Nanobody design against a streptococcal PqqD family protein

The target is a PqqD family protein from Streptococcus, and the sequence used here may be a single domain of it.

Target sequence: MFNKESKSRLKIIKQDTGAIVFDKNQGIYFQTNDVGVKILELLSKNESEEEIVSAISVAYSIEIDVAKQDVKDFIQSLKKGGL

The site spans strands (K11, I20 and I28 through T32), helices (V35, G36, I39, V66, D70, D73, F74, S77 and L78) and loops (Q15 through T17, and N33). The binder is a 122-residue nanobody, numbered sequentially along its chain.

Starting nanobody: QVQLQESGGGLVQAGGSLRLSCAVSGSTFRINGYGWYRQAPGKQREFVASITTSGSTKYRDSVKGRFTISRDNAKNTVYLQMNSLKPEDTAVYYCNAGERVSRFIVNRFPYWGQGTQVTVSS

Folding the sequences together gives this model.
């Protein structure tokens, strides 16, 4: 579950494409692509998962069921390694 | 398991150049990318450059045009060529290696070297 305090733990260093992200709690860097950056931005604005799925579907011309799975997978990946 | 060992640091005058090397050993089958980071005393570790195994590179804005990351696959070594060095580049430089986690988290960087000191005097 991603809340306001959890959002402040990630430092996002945007690049021309994607981002380098630092997880302050784990002391770990990760690299994400453009879709990941968009999901992180929408999470930071307290958008619901349903709203994020819709936005990703439109922005990247992805079928809604695929976008739903993509967003679910991304959020699950953030939870790996103790998020 | 992957081990990383940096070398090539030292003391250099402002405007000078250094080439850092990162020797990579161990099981690299799952590695998808490498990076250089730096940390000055009392500051957070900061991203400098990254390179994927396909050769795509990224740079911190303040080093673009001065620093170049590269790989030599045959030697299993990652390099950071640092030109036009400034006192603010003074830091311990660390290389790291990452594995793909998912199609969106392209690299997660758990493997780190011990670091090499770079000191740029004016």
């Amino acid at each position: 579950m991603f809340n306001k305090e959890s959002k402040s733990r990630l430092k996002i260093i945007k690049q021309d494409t994607g981002a380098i992200v630092f997880d302050k709690n784990q002391g770990i860097y990760f690299q994400t692509n453009d879709v990941g950056v968009k999901i992180l931005e929408l999470l930071s604005k307290n958008e619901s998962e349903e709203e994020i799925v819709s936005a990703i579907s439109v922005a990247y011309s992805i079928e809604i069921d695929v976008a739903k799975q993509d967003v679910k997978d991304f959020i699950q990946s953030l939870k790996k390694g103790g998020l | 398991q992957v081990q990383l060992q940096e070398s090539g640091g030292g003391l250099v005058q402002a405007g000078g150049s250094l080439r850092l090397s990162c020797a990579v050993s161990g099981s690299t089958f799952r590695i998808n990318g490498y990076g250089w980071y730096r940390q000055a005393p009392g500051k957070q570790r900061e991203f400098v450059a990254s390179i994927t195994t396909s050769g795509s590179t990224k740079y911190r804005d303040s080093v673009k045009g001065r620093f170049t990351i590269s790989r030599d696959n045959a030697k299993n070594t990652v390099y950071l060529q640092m030109n036009s060095l400034k006192p603010e580049d003074t830091a311990v430089y660390y290389c790291n290696a990452g594995e793909r986690v998912s199609r969106f988290i392209v690299n997660r960087f758990p493997y780190w070297g011990q670091g090499t000191q770079v000191t740029v005097s004016s």

All structures here are computed, so every effect on binding is a prediction and not a measurement. Each variant is built on the current lead, initially the starting nanobody, and compared with it. Mutations are always in the binder.

The first variant combines V101->E and V106->I in CDR3, and predicted binding is much weaker. In the lead, V101 grazes target S77, while V106 lies against target Q31 and pairs with it backbone to backbone. The variant has no reliable placement on the target, so its new contacts are unknown. Either the added charge or the extra bulk could be responsible.

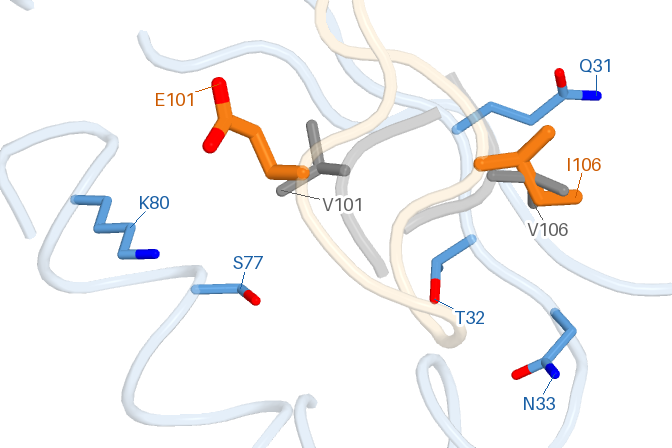
V101->E and V106->I near target Q31, T32, N33 and S77, with old side chains in gray, new ones in orange and target residues in blue. Here and below, any dashes link polar atoms that lie close in one sampled model; a bond that most other predictions lack is treated as absent in the text.

S102->A with R108->H, both in CDR3, is predicted to impair binding severely. Alanine lacks the hydroxyl with which S102 hydrogen-bonds to target S77, and histidine is shorter than the arginine that rests on target I28. The complex becomes too uncertain to show which loss matters.

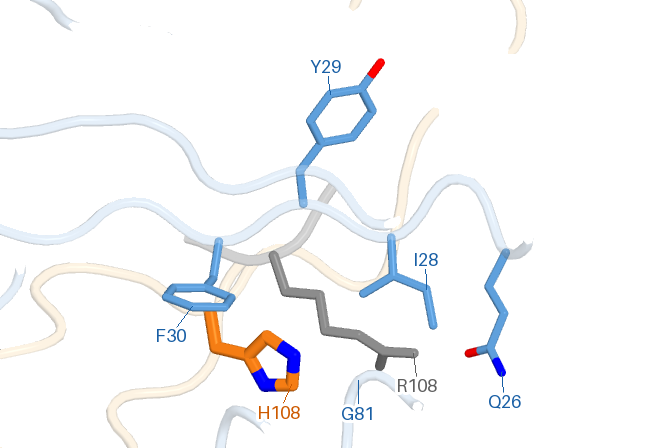
R108->H with target Q26, I28, Y29 and F30.

Pairing K58->Y in CDR2 with S102->L gives a variant that scores far below the current lead. K58 lies along target Q15 and hydrogen-bonds to T17, including its backbone. A rigid tyrosine may not reproduce that reach, and leucine cannot keep the serine's bond to target S77. Neither idea can be checked, because the binder's position is unresolved.

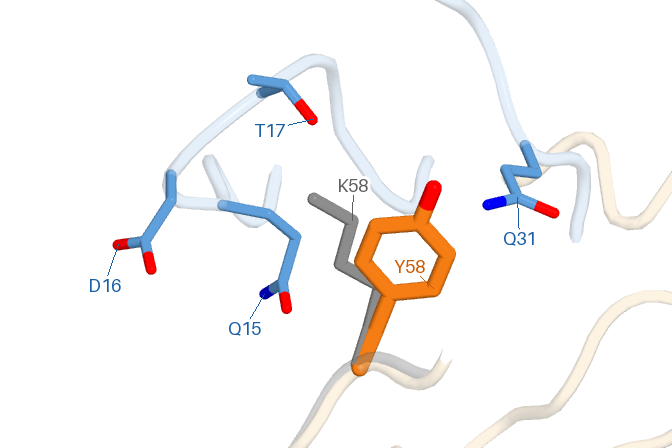
K58->Y, overlaid on the lead's pose, with target Q15, D16 and T17.

Y59->E in CDR2 together with V106->I is predicted to weaken binding. Y59 has no persistent contact with the target, so any effect there may be indirect, and the variant yields no dependable structure. Isoleucine in place of the valine beside target Q31 has now appeared in two losing variants, though never alone.

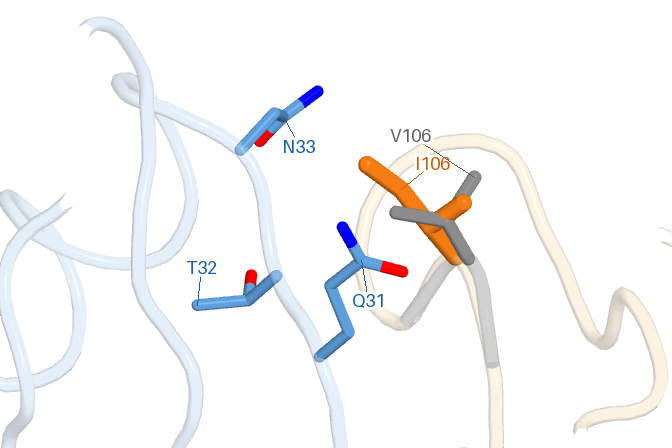
V106->I with target Q31, T32 and N33.

K58->Y combined with R108->I scores below the current lead. Both mutations remove a long, positively charged side chain, one from beside target Q15 and T17 and the other from target I28. Isoleucine might seem a natural partner for I28, but no trustworthy arrangement emerges to support that.

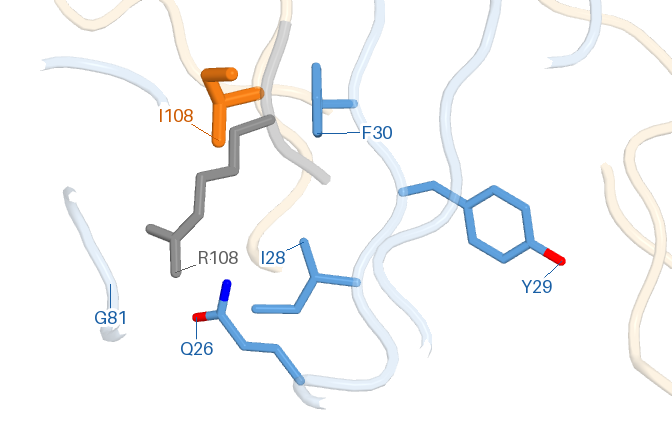
R108->I, overlaid on the lead's pose, with target Q26, I28 and F30.

On its own, the CDR3 mutation I105->V is predicted to be very harmful. I105 sits against target F30, F74 and S77, a largely aromatic patch between strand and helix. Valine is only one carbon smaller, yet the model can no longer place the binder with confidence. This suggests that the patch needs the full reach of isoleucine.

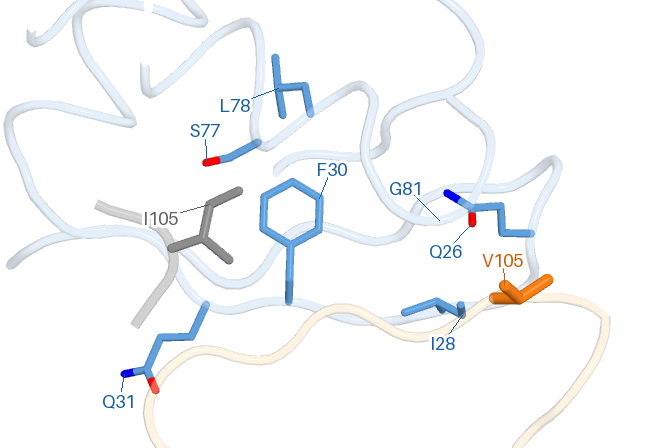
I105->V, overlaid on the lead's pose, with target I28, F30, S77 and L78.

With V101->L and I105->H, predicted binding is far weaker. Position 101 only brushes target S77 in the lead, whereas position 105 meets both F30 and F74. A polar ring against those phenylalanines is the likelier problem, but the mutations are not separated and the new contacts are unknown.

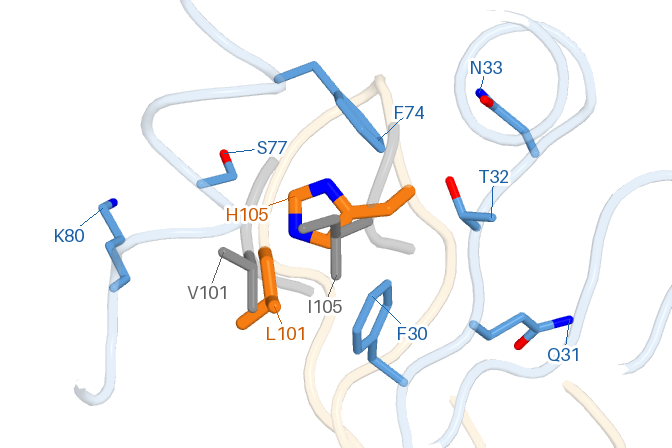
V101->L and I105->H, overlaid on the lead's pose, with target F30, F74 and S77.

F109->H, a single change in CDR3, is predicted to weaken binding sharply. F109 pairs its backbone with target Y29 and lays its ring against Y29 and F30. Histidine could in principle keep the backbone bond, but the variant finds no settled position. Its smaller, more polar ring probably covers this aromatic surface poorly.

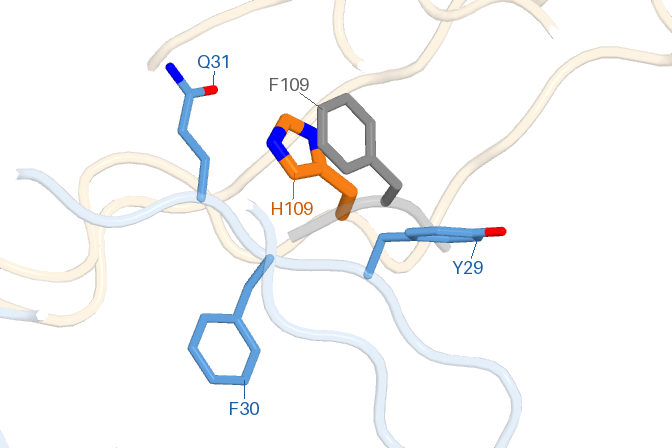
F109->H with target Y29, F30 and Q31.

I105->Q scores far below the current lead. It puts a flexible, polar side chain where isoleucine meets target F30, F74 and S77, and the modeled complex becomes unreliable. A plausible reading is that the aromatic patch offers an amide too few hydrogen-bond partners.

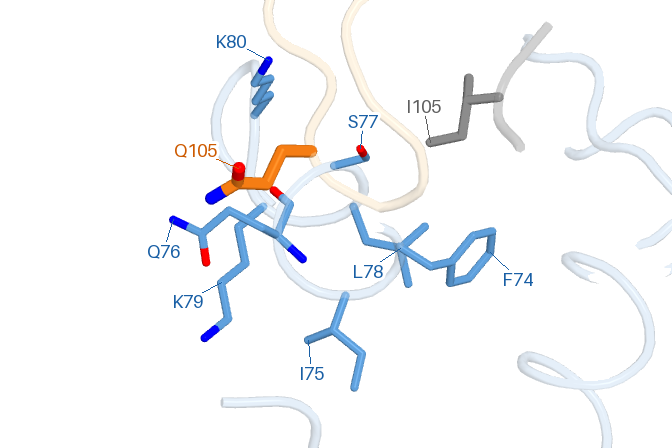
I105->Q, overlaid on the lead's pose, with target F74, S77 and L78.

Y59->S plus the CDR3 mutation F104->L is predicted to impair binding. F104 touches target V35, D70 and F74, and its backbone hydrogen-bonds to T32 and N33. Leucine is still hydrophobic but smaller, while serine removes a ring that has no steady target contact. Without a credible structure, the decline cannot be assigned to either.

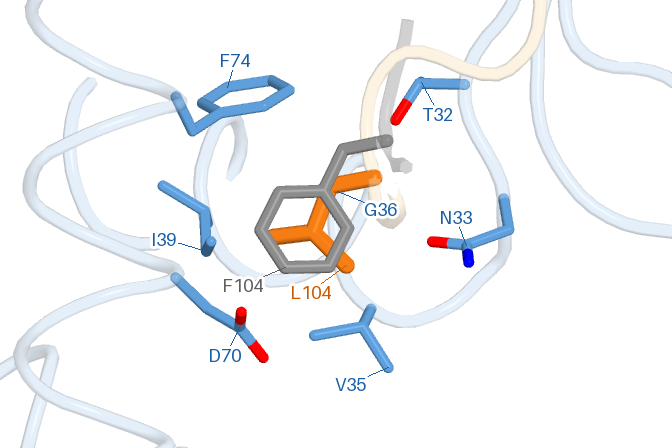
F104->L with target N33, V35, D70 and F74.

F104->W with V106->H is predicted to be strongly harmful. Both enlarge residues whose backbones bond to the target's Q31 to N33 stretch. Crowding could disturb that pairing, though the variant's placement is too doubtful to confirm it.

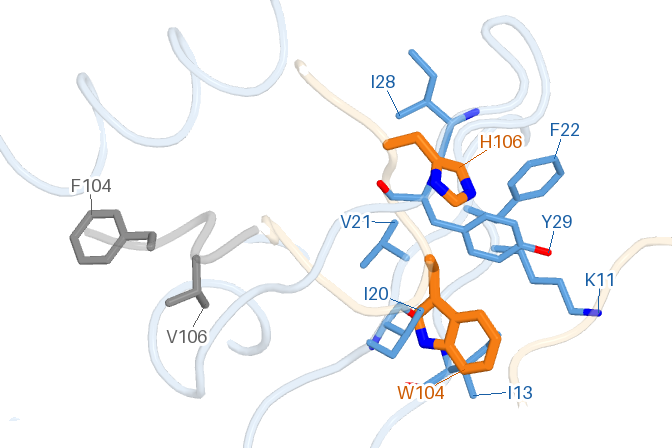
F104->W and V106->H, overlaid on the lead's pose, with target I20, F22, I28 and Y29.

S102->N alone is predicted to improve binding. The serine's hydrogen bond to target S77 gives way to light contacts with D73, F74 and S77. Asparagine stays polar and reaches a little farther, which may suit this face of the helix, but such faint contacts do not fully explain the gain. This variant becomes the current lead.

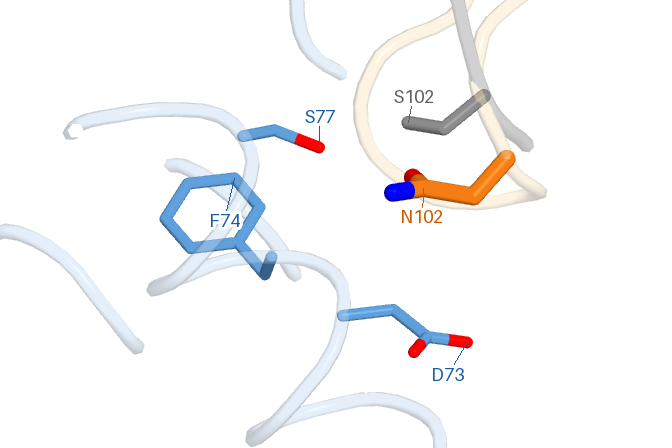
S102->N with target D73, F74 and S77.

Adding V101->M and F104->L makes predicted binding much stronger. M101 skims target S77, as valine did. L104 keeps the backbone bonds to target T32 and N33 and the contacts with V35, D70 and F74, but loses the contact with I39 that phenylalanine makes in the lead. These contacts do not account for the gain, and neither mutation can take sole credit. F104->L fared worse alongside Y59->S in the starting design, so its context evidently matters. Both mutations join N102 in the current lead.

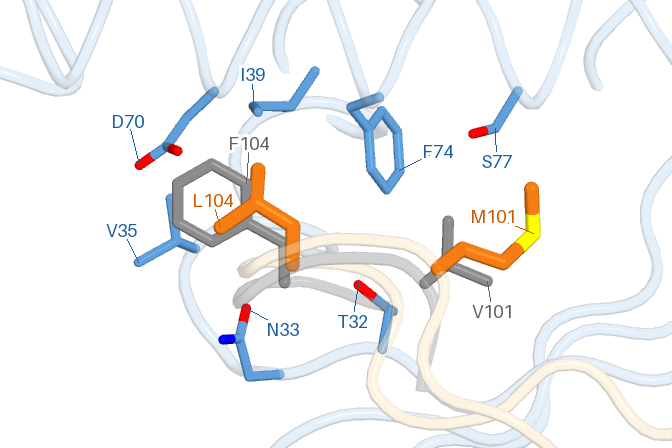
V101->M and F104->L with target V35, I39, D70, F74 and S77.

N102->Q with F109->I scores far below this lead. In the lead, N102 now rests against target D73 and hydrogen-bonds to S77, while F109 covers Y29, F30 and Q31. Glutamine may overshoot the bond, and isoleucine gives up the flat ring. The model offers no firm complex to distinguish the two effects.

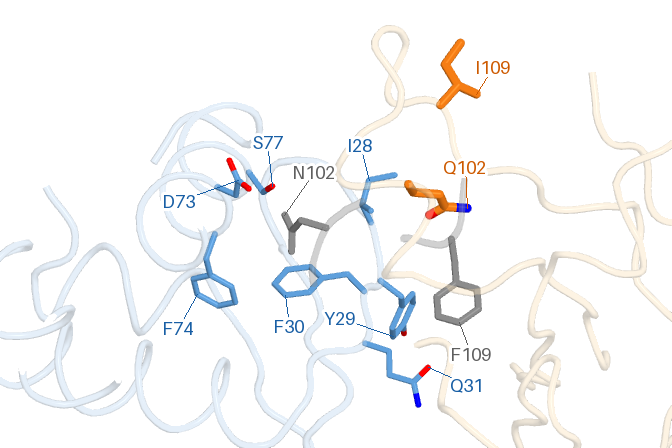
N102->Q and F109->I, overlaid on the lead's pose, with target Y29, F30, D73 and S77.

I105->V, repeated in the new background, is predicted to impair binding greatly. I105 lies against target F30 and F74 here, and shortening it again leaves the binder without a definite position. The changes at nearby positions do not appear to relax the need for isoleucine.

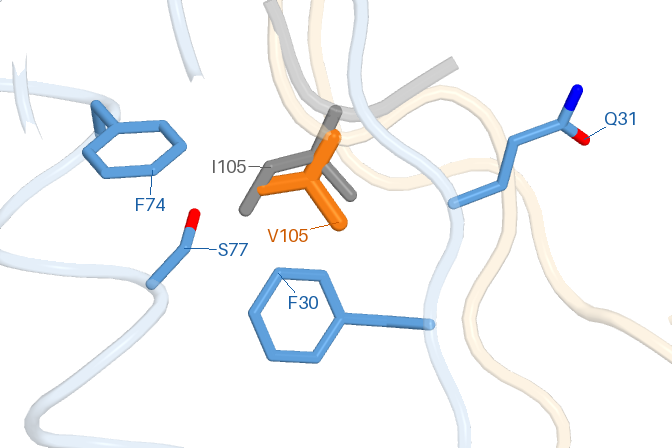
I105->V with target F30, F74 and S77.

For I105->E with F109->Y, predicted binding is much weaker. Glutamate brings a charge to target F30 and F74, and tyrosine adds a hydroxyl to the ring beside target Y29, F30 and Q31. No convincing complex forms in the model. The other results at 105 make glutamate the main suspect, leaving tyrosine's own effect unknown.

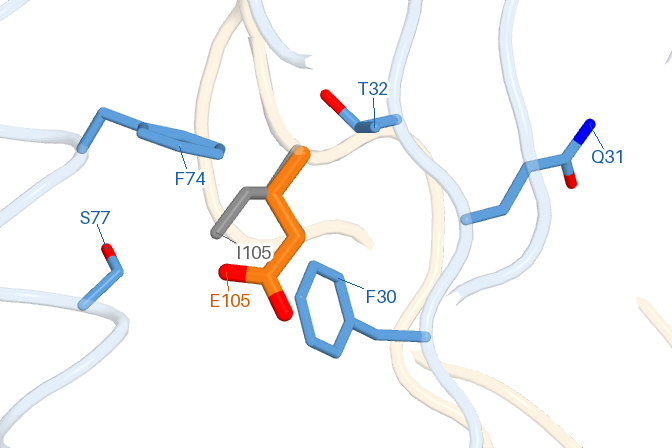
I105->E with target F30, T32, F74 and S77.

L104->D with V106->A is predicted to weaken binding drastically. Aspartate puts a negative charge where leucine touches target V35, F74 and the acidic D70, so repulsion is plausible. Alanine trims a residue whose backbone pairs with target Q31 and may make that strand-like segment less stable. Both explanations are tentative, since the variant's geometry is uncertain.

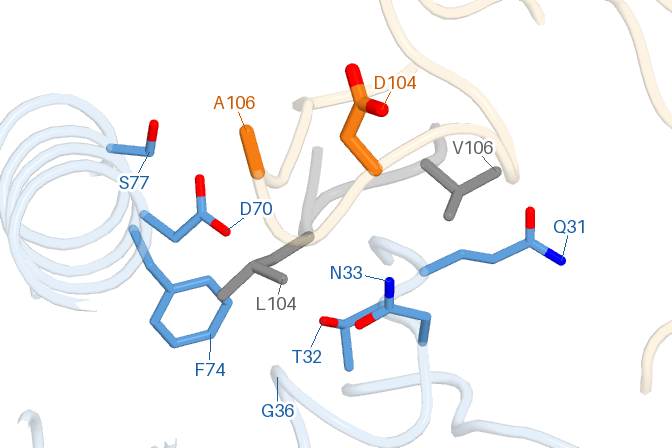
L104->D and V106->A with target Q31, N33, D70 and F74.

In CDR2, S50->E with K58->G scores far below the current lead. S50 has no consistent target contact in the lead, but glycine removes the whole side chain that reaches target Q15 and T17. The pair also makes the binder more negative near target D16, which may be unfavorable. The binding arrangement is again left undetermined.

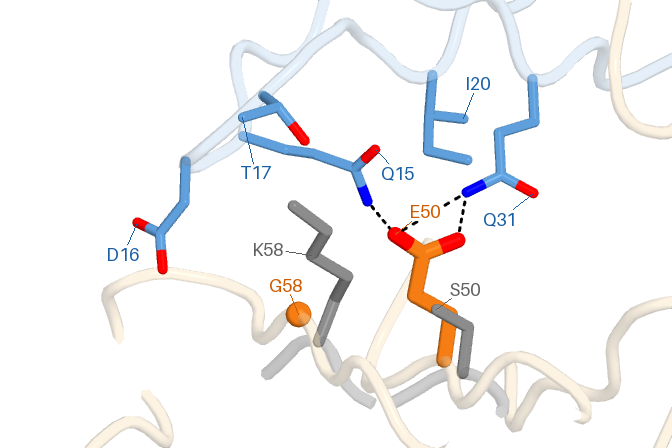
S50->E and K58->G with target Q15, D16, T17 and Q31.

T52->S in CDR2 with L104->H is predicted to strengthen binding. Neither threonine nor serine at 52 holds a lasting target contact. H104 loses the backbone bond to target T32 but keeps the backbone pairing with N33 and the contacts with V35, D70 and F74. It also lies against N33 and gains hydrogen bonds to N33 and D70. A ring that can both fill space and hydrogen-bond seems suited to this partly polar pocket, although its effect is not isolated from T52->S. Both mutations are kept.

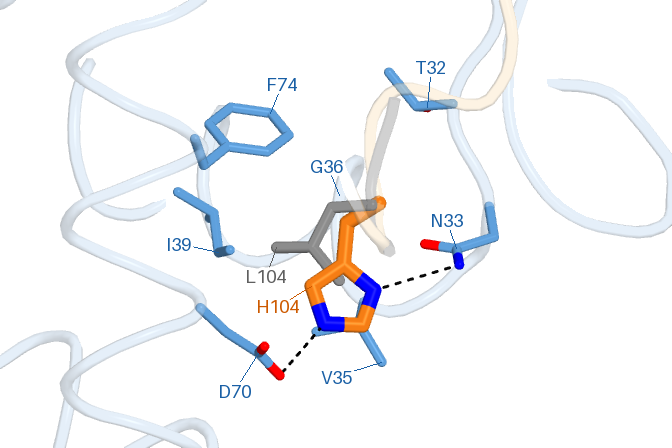
L104->H with target N33, V35, D70 and F74.

This variant is the best design overall. It carries T52->S, V101->M, S102->N and F104->H relative to the start, its predicted binding is much stronger, and its interface is modeled with confidence.

Final nanobody: QVQLQESGGGLVQAGGSLRLSCAVSGSTFRINGYGWYRQAPGKQREFVASISTSGSTKYRDSVKGRFTISRDNAKNTVYLQMNSLKPEDTAVYYCNAGERMNRHIVNRFPYWGQGTQVTVSS

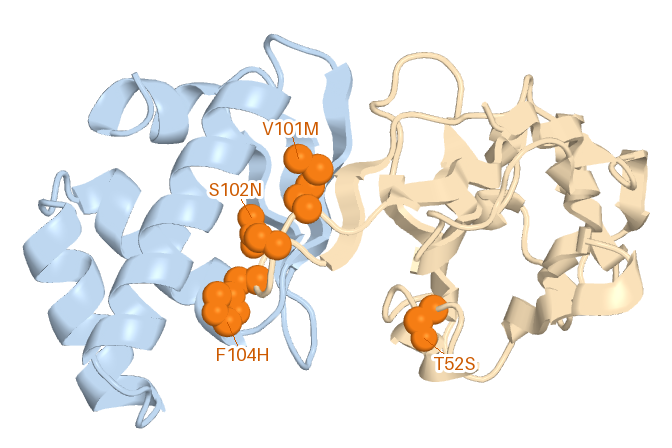
The final complex, with the target in pale blue, the binder in pale orange and side chains that differ from the start as orange spheres.

The predictions favor a binder whose CDR3 runs along the target's Y29 to N33 stretch, with backbone bonds from R103 and H104 to N33, from V106 and N107 to Q31, and from F109 to Y29. The clearest side-chain preferences are isoleucine at 105, against target F30 and F74, and phenylalanine at 109, against target Y29 and F30. Toward the helices, the favored design has asparagine at 102 bonding to target D73 and S77, arginine at 103 forming a salt bridge with D70, and histidine at 104 bonding to N33 and D70. Methionine at 101 rests on target S77, though its benefit is seen only together with leucine at 104.

Around this core, binder Y37, R45 and W112 meet target Y29, F47 meets I20, and R108 meets I28 and F30. Binder K58 hydrogen-bonds to target T17, S50 to Q31, and Q44 to K11. Binder K64 forms a salt bridge with target D16, which also has the like-charged binder D61 nearby.

The predictions argue most firmly against a shorter or polar residue at 105 and against histidine at 109. On weaker evidence, from paired mutations only, they also disfavor aspartate or tryptophan at 104, alanine, leucine or glutamine at 102, glutamate or leucine at 101, and replacing K58, V106 or R108.